A phenylalanine flanked by two leucines lies on a strand of the target, an HNH endonuclease or one domain of it. A nanobody is modelled against this greasy stretch. Every structure and binding outcome here is computed, not measured.

The target: MTALTFFDTISCIEIKEIQMEKYNVKLMNNEKGYLNSFKNELGEKFLFLGFKEERNNFKSEFTKEEIKAIDERYLEFIEEI

The starting nanobody, numbered straight along the chain: EVQLVESGGGLVQAGGSLRLSCAASGRTFTFVAMGWFRQAPGKERTFVARIDILGGSTYYADSVKGRFTISRDNAKNTVYLQMNSLKPEDTAIYYCAANVVLEDYEVKYYWGQGTQVTVSS

This is the structural model for those sequences.
Amino acid sequence: MTALTFFDTISCIEIKEIQMEKYNVKLMNNEKGYLNSFKNELGEKFLFLGFKEERNNFKSEFTKEEIKAIDERYLEFIEEI
Amino acid sequence: EVQLVESGGGLVQAGGSLRLSCAASGRTFTFVAMGWFRQAPGKERTFVARIDILGGSTYYADSVKGRFTISRDNAKNTVYLQMNSLKPEDTAIYYCAANVVLEDYEVKYYWGQGTQVTVSS
Repeated sequence: MTALTFFDTISCIEIKEIQMEKYNVKLMNNEKGYLNSFKNELGEKFLFLGFKEERNNFKSEFTKEEIKAIDERYLEFIEEI
Repeated sequence: EVQLVESGGGLVQAGGSLRLSCAASGRTFTFVAMGWFRQAPGKERTFVARIDILGGSTYYADSVKGRFTISRDNAKNTVYLQMNSLKPEDTAIYYCAANVVLEDYEVKYYWGQGTQVTVSS
């Protein structure tokens, strides 16, 4: 096995793991206590607390990488889907 | 529906300070961001400052950085704009604005009626 084949294998595994693992982030103890995000028509990203389930164009399921990019402290509040 | 009520405008001499308040009221909504825009006579409405409700990040127009501070009352749906070192070019009608998510998940922008700020030389 060449070094090139080894690197291709590792890259594939990393991409697959990022794409498959998602979490909810619960910041308040009520039904609308879950982190949600949306983008406006200008591409600006906004955050709000809303329902656990994704509705409309709102995102409520995040990978750990996405959560870290928002605020690493939110990793303490993740819930498996 | 959301109602925004500004207060704190008035006449002040250059170098002075004013504090604007914006109280938001209504039911069945979640605030995303609140902020301030201003409109000088004969000009378009321009951005002044914004605070994101979740996370508390603040943003300012270059023309007001270091002089104006946006903040919110954690216990109320109220934001403030502390305006220091005021200049005649800060003379404008100041509008509070809010970006909200309604109970049906419609995203809307609301504007207040505006409050006049006049800075004399």

That phenylalanine is the target's F48, with F38, F46 and F58 nearby. Each variant is built on the incumbent, the best design so far. Substitutions are always in the binder, and the residues they touch belong to the target.

The first variant pairs G55L in CDR2 with D104S in CDR3. G55 has no steady contact, and D104 grazes N56. The binder is predicted to far outperform the start and becomes the incumbent. L55 settles against L47, D71 and Y74, while S104 still only grazes N56. New hydrophobic burial is the likely reason, though the pose also shifts and neither substitution is tested alone.

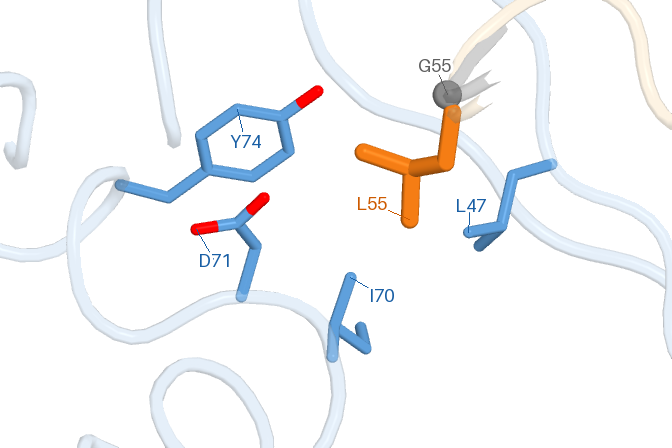
G55L beside L47, I70, D71 and Y74, with the old side chain gray, the new one orange and the target blue. These views use one predicted model apiece and draw its polar contacts as dashes; the text counts only contacts that most of the models share.

Next come V32L in CDR1, D52R and V101D. V32 touches F38, F46 and F48, D52 brushes F46, and V101 meets F38, F48 and F58. With these in the binder, predicted affinity falls sharply, and no reliable pose emerges. Burying an aspartate among phenylalanines is probably costly, but the larger residues at 32 and 52 could also contribute.

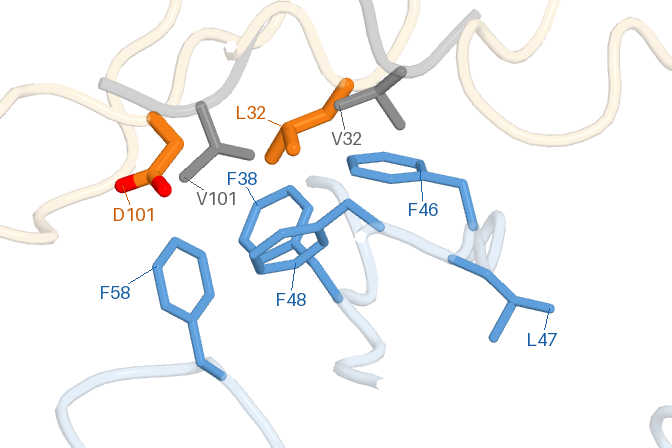
V32L and V101D with F38, F46, L47, F48 and F58.

T28G, E103D and V107T alter a residue with no steady contact, a salt bridge to K32, and a valine against F38 and F58, respectively. Modelled affinity comes out about even, so the incumbent stays. D103 keeps the bridge, and T107, shaped much like valine, keeps both rings.

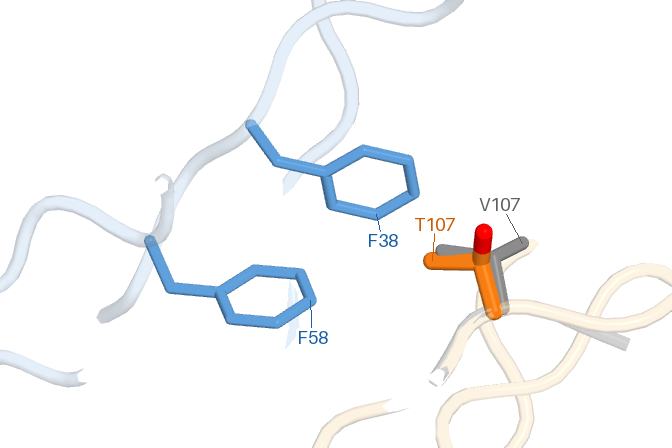
V107T next to F38 and F58.

D52E, L55I and Y105R follow. D52 skims F46, and L55 touches L47, D71 and Y74. Y105 lies against F48, F51, R55 and F58, and hydrogen-bonds to the backbone of F51. This binder is predicted to fall far short of the incumbent, with no trustworthy pose. Arginine may be a poor substitute for a ring here, especially near the target's positive R55.

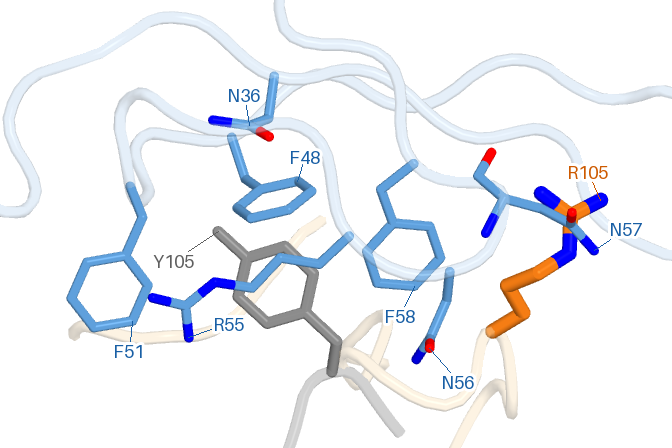
Y105R overlaid on the incumbent's pose, near F48, F51, R55 and F58.

Another variant combines L55I and Y105F, at the positions just described, with Y109Q, where the tyrosine brushes N40. Expected affinity holds, and the incumbent stays. I55 keeps only L47, and Q109 has no steady partner. F105 loses F48 and the bond to F51 but still lies against F51, R55 and F58. The ring seems to matter more than its hydroxyl, although new contacts from the binder's F29 may compensate.

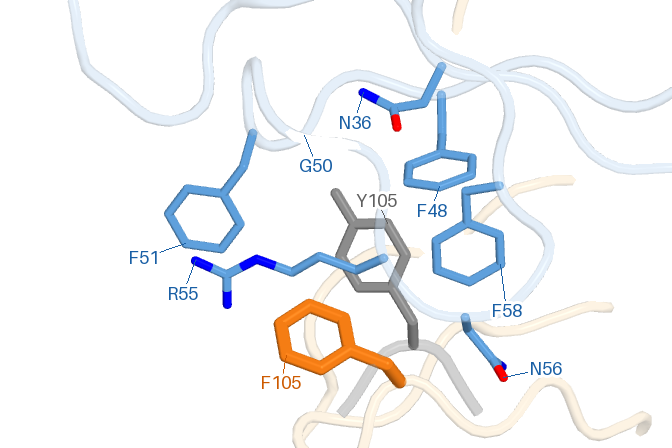
Y105F among F48, F51, R55, N56 and F58.

F29V and S57R replace residues without steady contacts, while V107T again changes the valine against F38 and F58. Predicted affinity comes out ahead, and all three carry forward. R57 hydrogen-bonds to the backbone of I70, T107 keeps both rings, and V29 makes no steady contact. The binder's R50 also gains a salt bridge to E44. The added polar contacts may help, but no substitution can claim the gain.

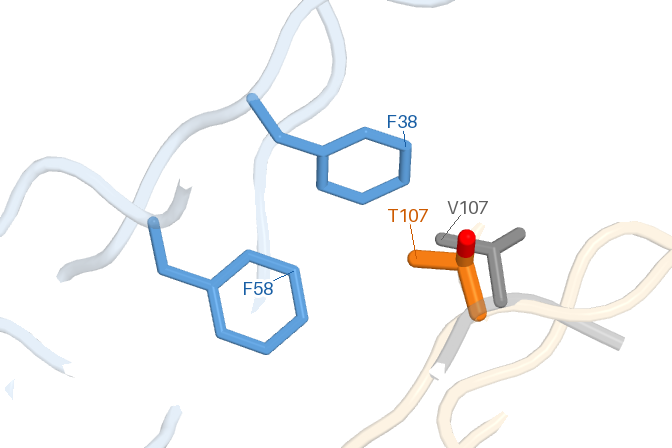
V107T with F38 and F58.

V32N and Y105H act on the valine against F38, F46 and F48 and on the tyrosine, which now also touches G50. The binder is predicted to badly underperform the incumbent and has no dependable pose. Both substitutions put more polar groups against aromatic surface, which probably repays little of the cost of shedding their water.

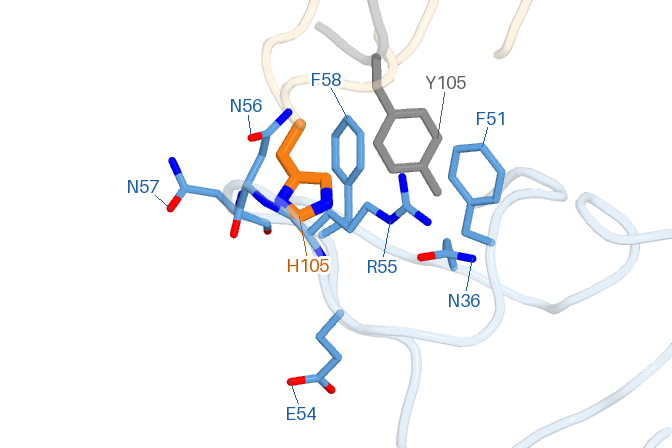
Y105H overlaid on the incumbent's pose, near F51, R55, N56 and F58.

N99L, L102T and Y109T all fall in CDR3. N99 grazes F38 and F46, L102 has no steady partner, and Y109 hydrogen-bonds to N40. Put these in and computed affinity rises, making this the incumbent. L99 rests firmly against F38 and F46, while neither threonine makes steady contact. Swapping an amide for a hydrocarbon beside those rings plausibly outweighs the lost bond.

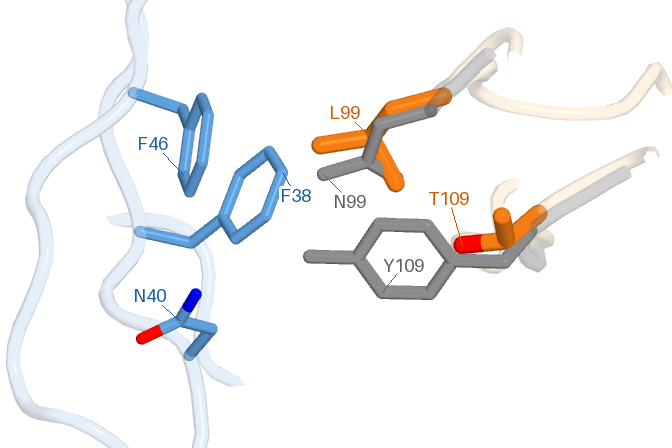
N99L and Y109T with F38, N40 and F46.

L54I, L55F and Y105W change the leucine across L47, F48 and L49, its neighbor against L47, D71 and Y74, and the tyrosine beside F51. Modelled affinity comes out far behind. I54 keeps the same partners, and F55 trades D71 for I70. W105 loses F48, G50, R55 and the bond to F51. The bigger ring may fit poorly, though the CDR2 changes could share the blame.

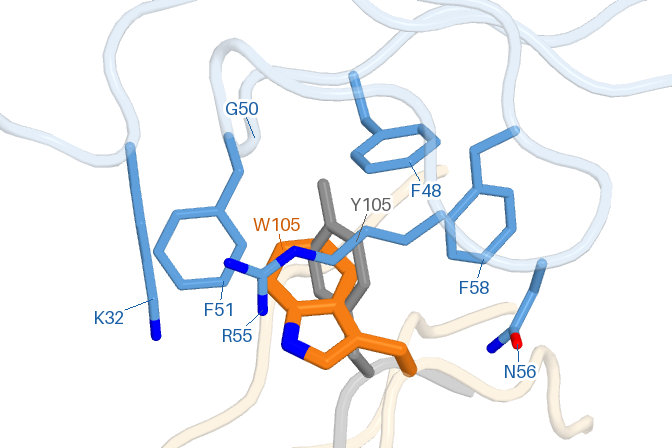
Y105W near F48, G50, F51, R55 and F58.

T28G, T102L and K108Y replace residues with no steady hold on the target. The binder is predicted to perform like the incumbent, which stays. The new residues find no partners either, suggesting these positions are permissive.

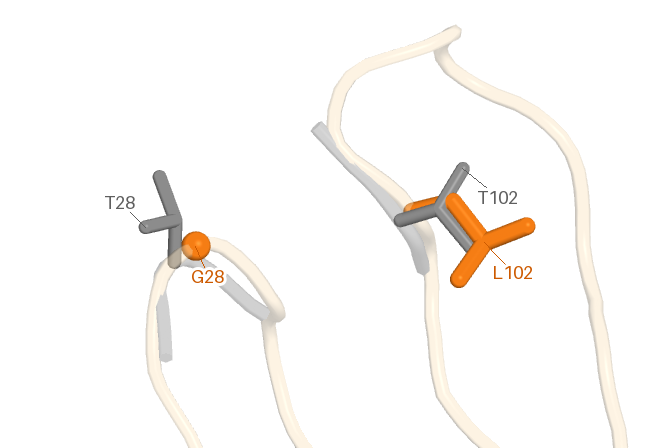
T28G and T102L, with no target residue close enough to draw.

L54Q, V101W and Y105W alter the leucine on the L47 to L49 strand, the valine against F48 and F58, and the tyrosine beside F51. Expected affinity drops steeply. Q54 exchanges its hydrophobic contacts for a hydrogen bond to the backbone of L49. W101 adds F38, and W105 reaches K32 but again loses F48, G50, R55 and the bond to F51. The bulky rings may displace neighbors, since the binder's V32 loses F38 and its R50 loses E44.

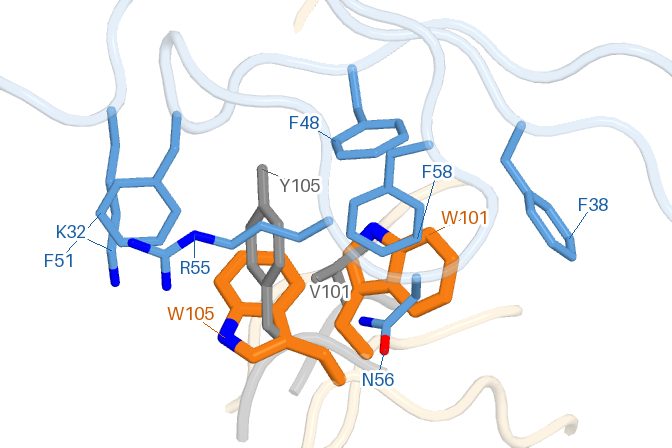
Y105W and V101W with K32, F38, F48, F51, R55 and F58.

R50L, L54M and Y105H come next. R50 bridges to E44 and leans on F46, L54 covers L47 to L49, and Y105 spans F48 to F58. Predicted affinity lands far behind the incumbent, without a credible pose. Leucine cannot form the salt bridge, and histidine offers less hydrophobic surface than tyrosine, so either could be responsible, as could the methionine.

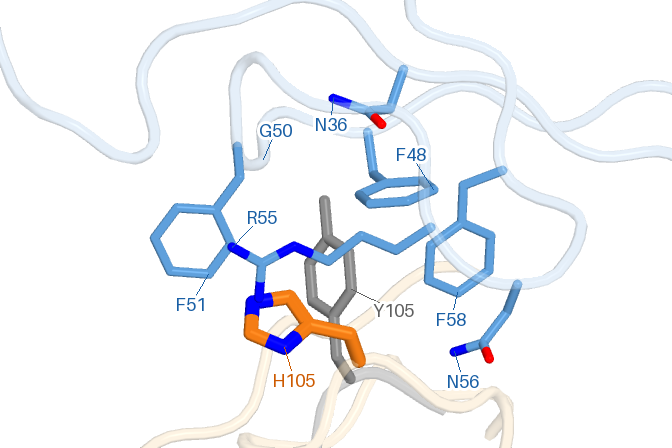
Y105H with F48, G50, F51, R55 and F58.

T30E, R50E and L54Q replace a threonine touching F48, the arginine paired with E44, and the leucine on the strand. The binder is predicted to trail the incumbent by a wide margin, and its placement is uncertain. E50 would probably repel E44, while the other two bring charge or polarity to the surface around F48.

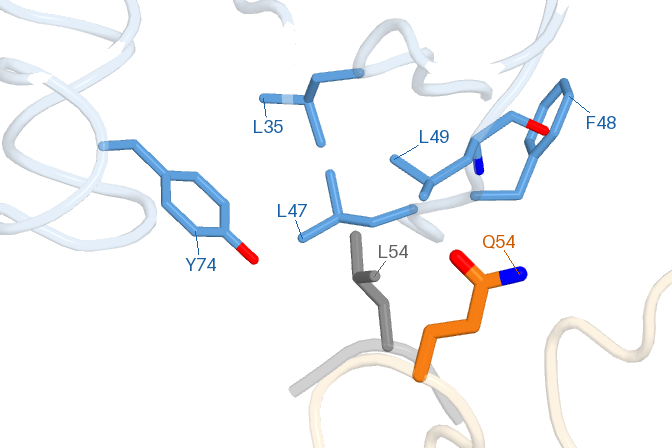
L54Q overlaid on the incumbent's pose, near L35, L47, F48, L49 and Y74.

L54F, L55I and Y105S revisit the two leucines sharing L47 and the tyrosine beside F51. With them, computed affinity falls. F54 keeps its partners and adds L27, L35 and Y74, but I55 only skims L47, and the binder's R57 loses its bond to I70. S105 retains R55 and F58 while giving up F48, G50 and F51. The wider reach at 54 apparently cannot offset these losses.

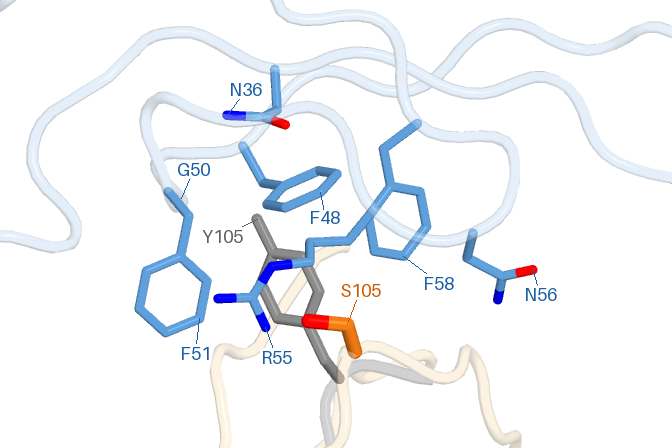
Y105S near F48, G50, F51, R55 and F58.

L54K and R57L replace the leucine against L47, F48 and L49 and the arginine bonded to I70. Modelled affinity comes out far behind. K54 retains only L49, and L57 has no steady contact. A charge on the greasy strand is a likely cause, though the hydrogen bond disappears too.

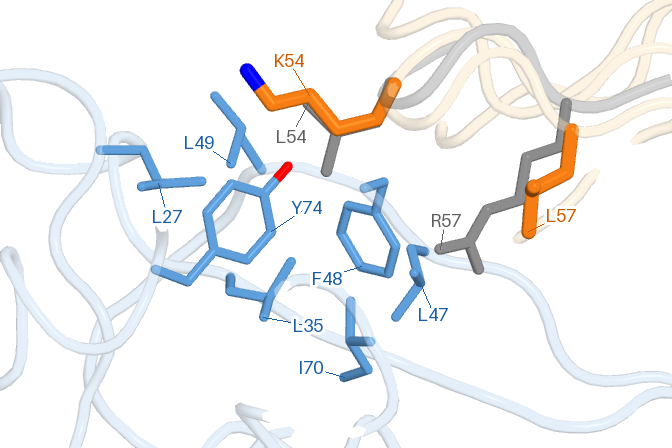
L54K and R57L with L47, F48, L49, I70 and Y74.

R57S and T107V restore starting residues in place of the arginine bonded to I70 and the threonine against F38 and F58. The binder is predicted to match the incumbent, which stays. S57 loses the bond, and V107 keeps both rings. That bond therefore looks dispensable, pointing to L54K as the main problem in the previous variant.

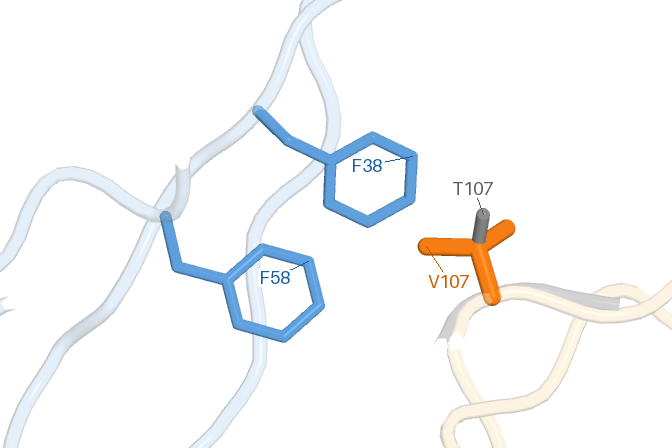
T107V beside F38 and F58.

The best design overall carries F29V, G55L, S57R, N99L, L102T, D104S, V107T and Y109T. It is predicted to bind far better than the start, with a confidently modelled interface.

Its sequence: EVQLVESGGGLVQAGGSLRLSCAASGRTVTFVAMGWFRQAPGKERTFVARIDILLGRTYYADSVKGRFTISRDNAKNTVYLQMNSLKPEDTAIYYCAALVVTESYETKTYWGQGTQVTVSS

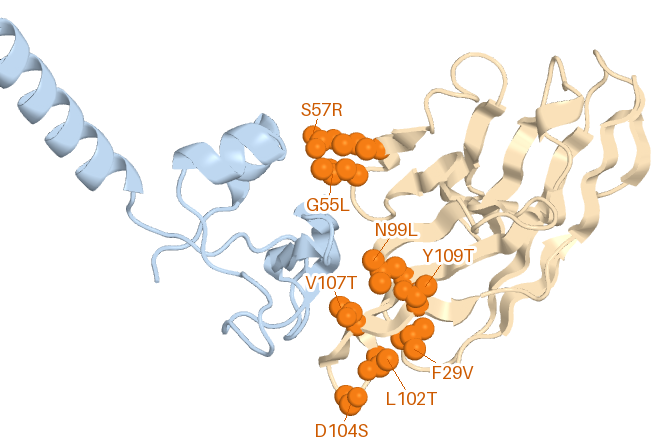
The final complex, with the target pale blue, the binder pale orange and side chains that differ from the start as orange spheres.

The predictions favor a binder that covers the target's F38, F46, F48 and F58 with modestly sized, mostly hydrophobic side chains: valine at 32 and 101, leucine at 99, and valine or threonine at 107. In CDR2, they favor leucine at 54 across L47 to L49, leucine at 55 toward Y74 (isoleucine is tolerated in one combination), and arginine at 50 facing E44. Position 105 appears to want tyrosine or phenylalanine beside F51 and R55, while 28, 102 and 108 look permissive.

Because substitutions arrive in groups, the cautions are inferences. The predictions argue against charged or polar residues at 32, 54 and 101, against removing the positive charge at 50, and against trading the six-membered ring at 105 for something smaller, charged or as bulky as tryptophan.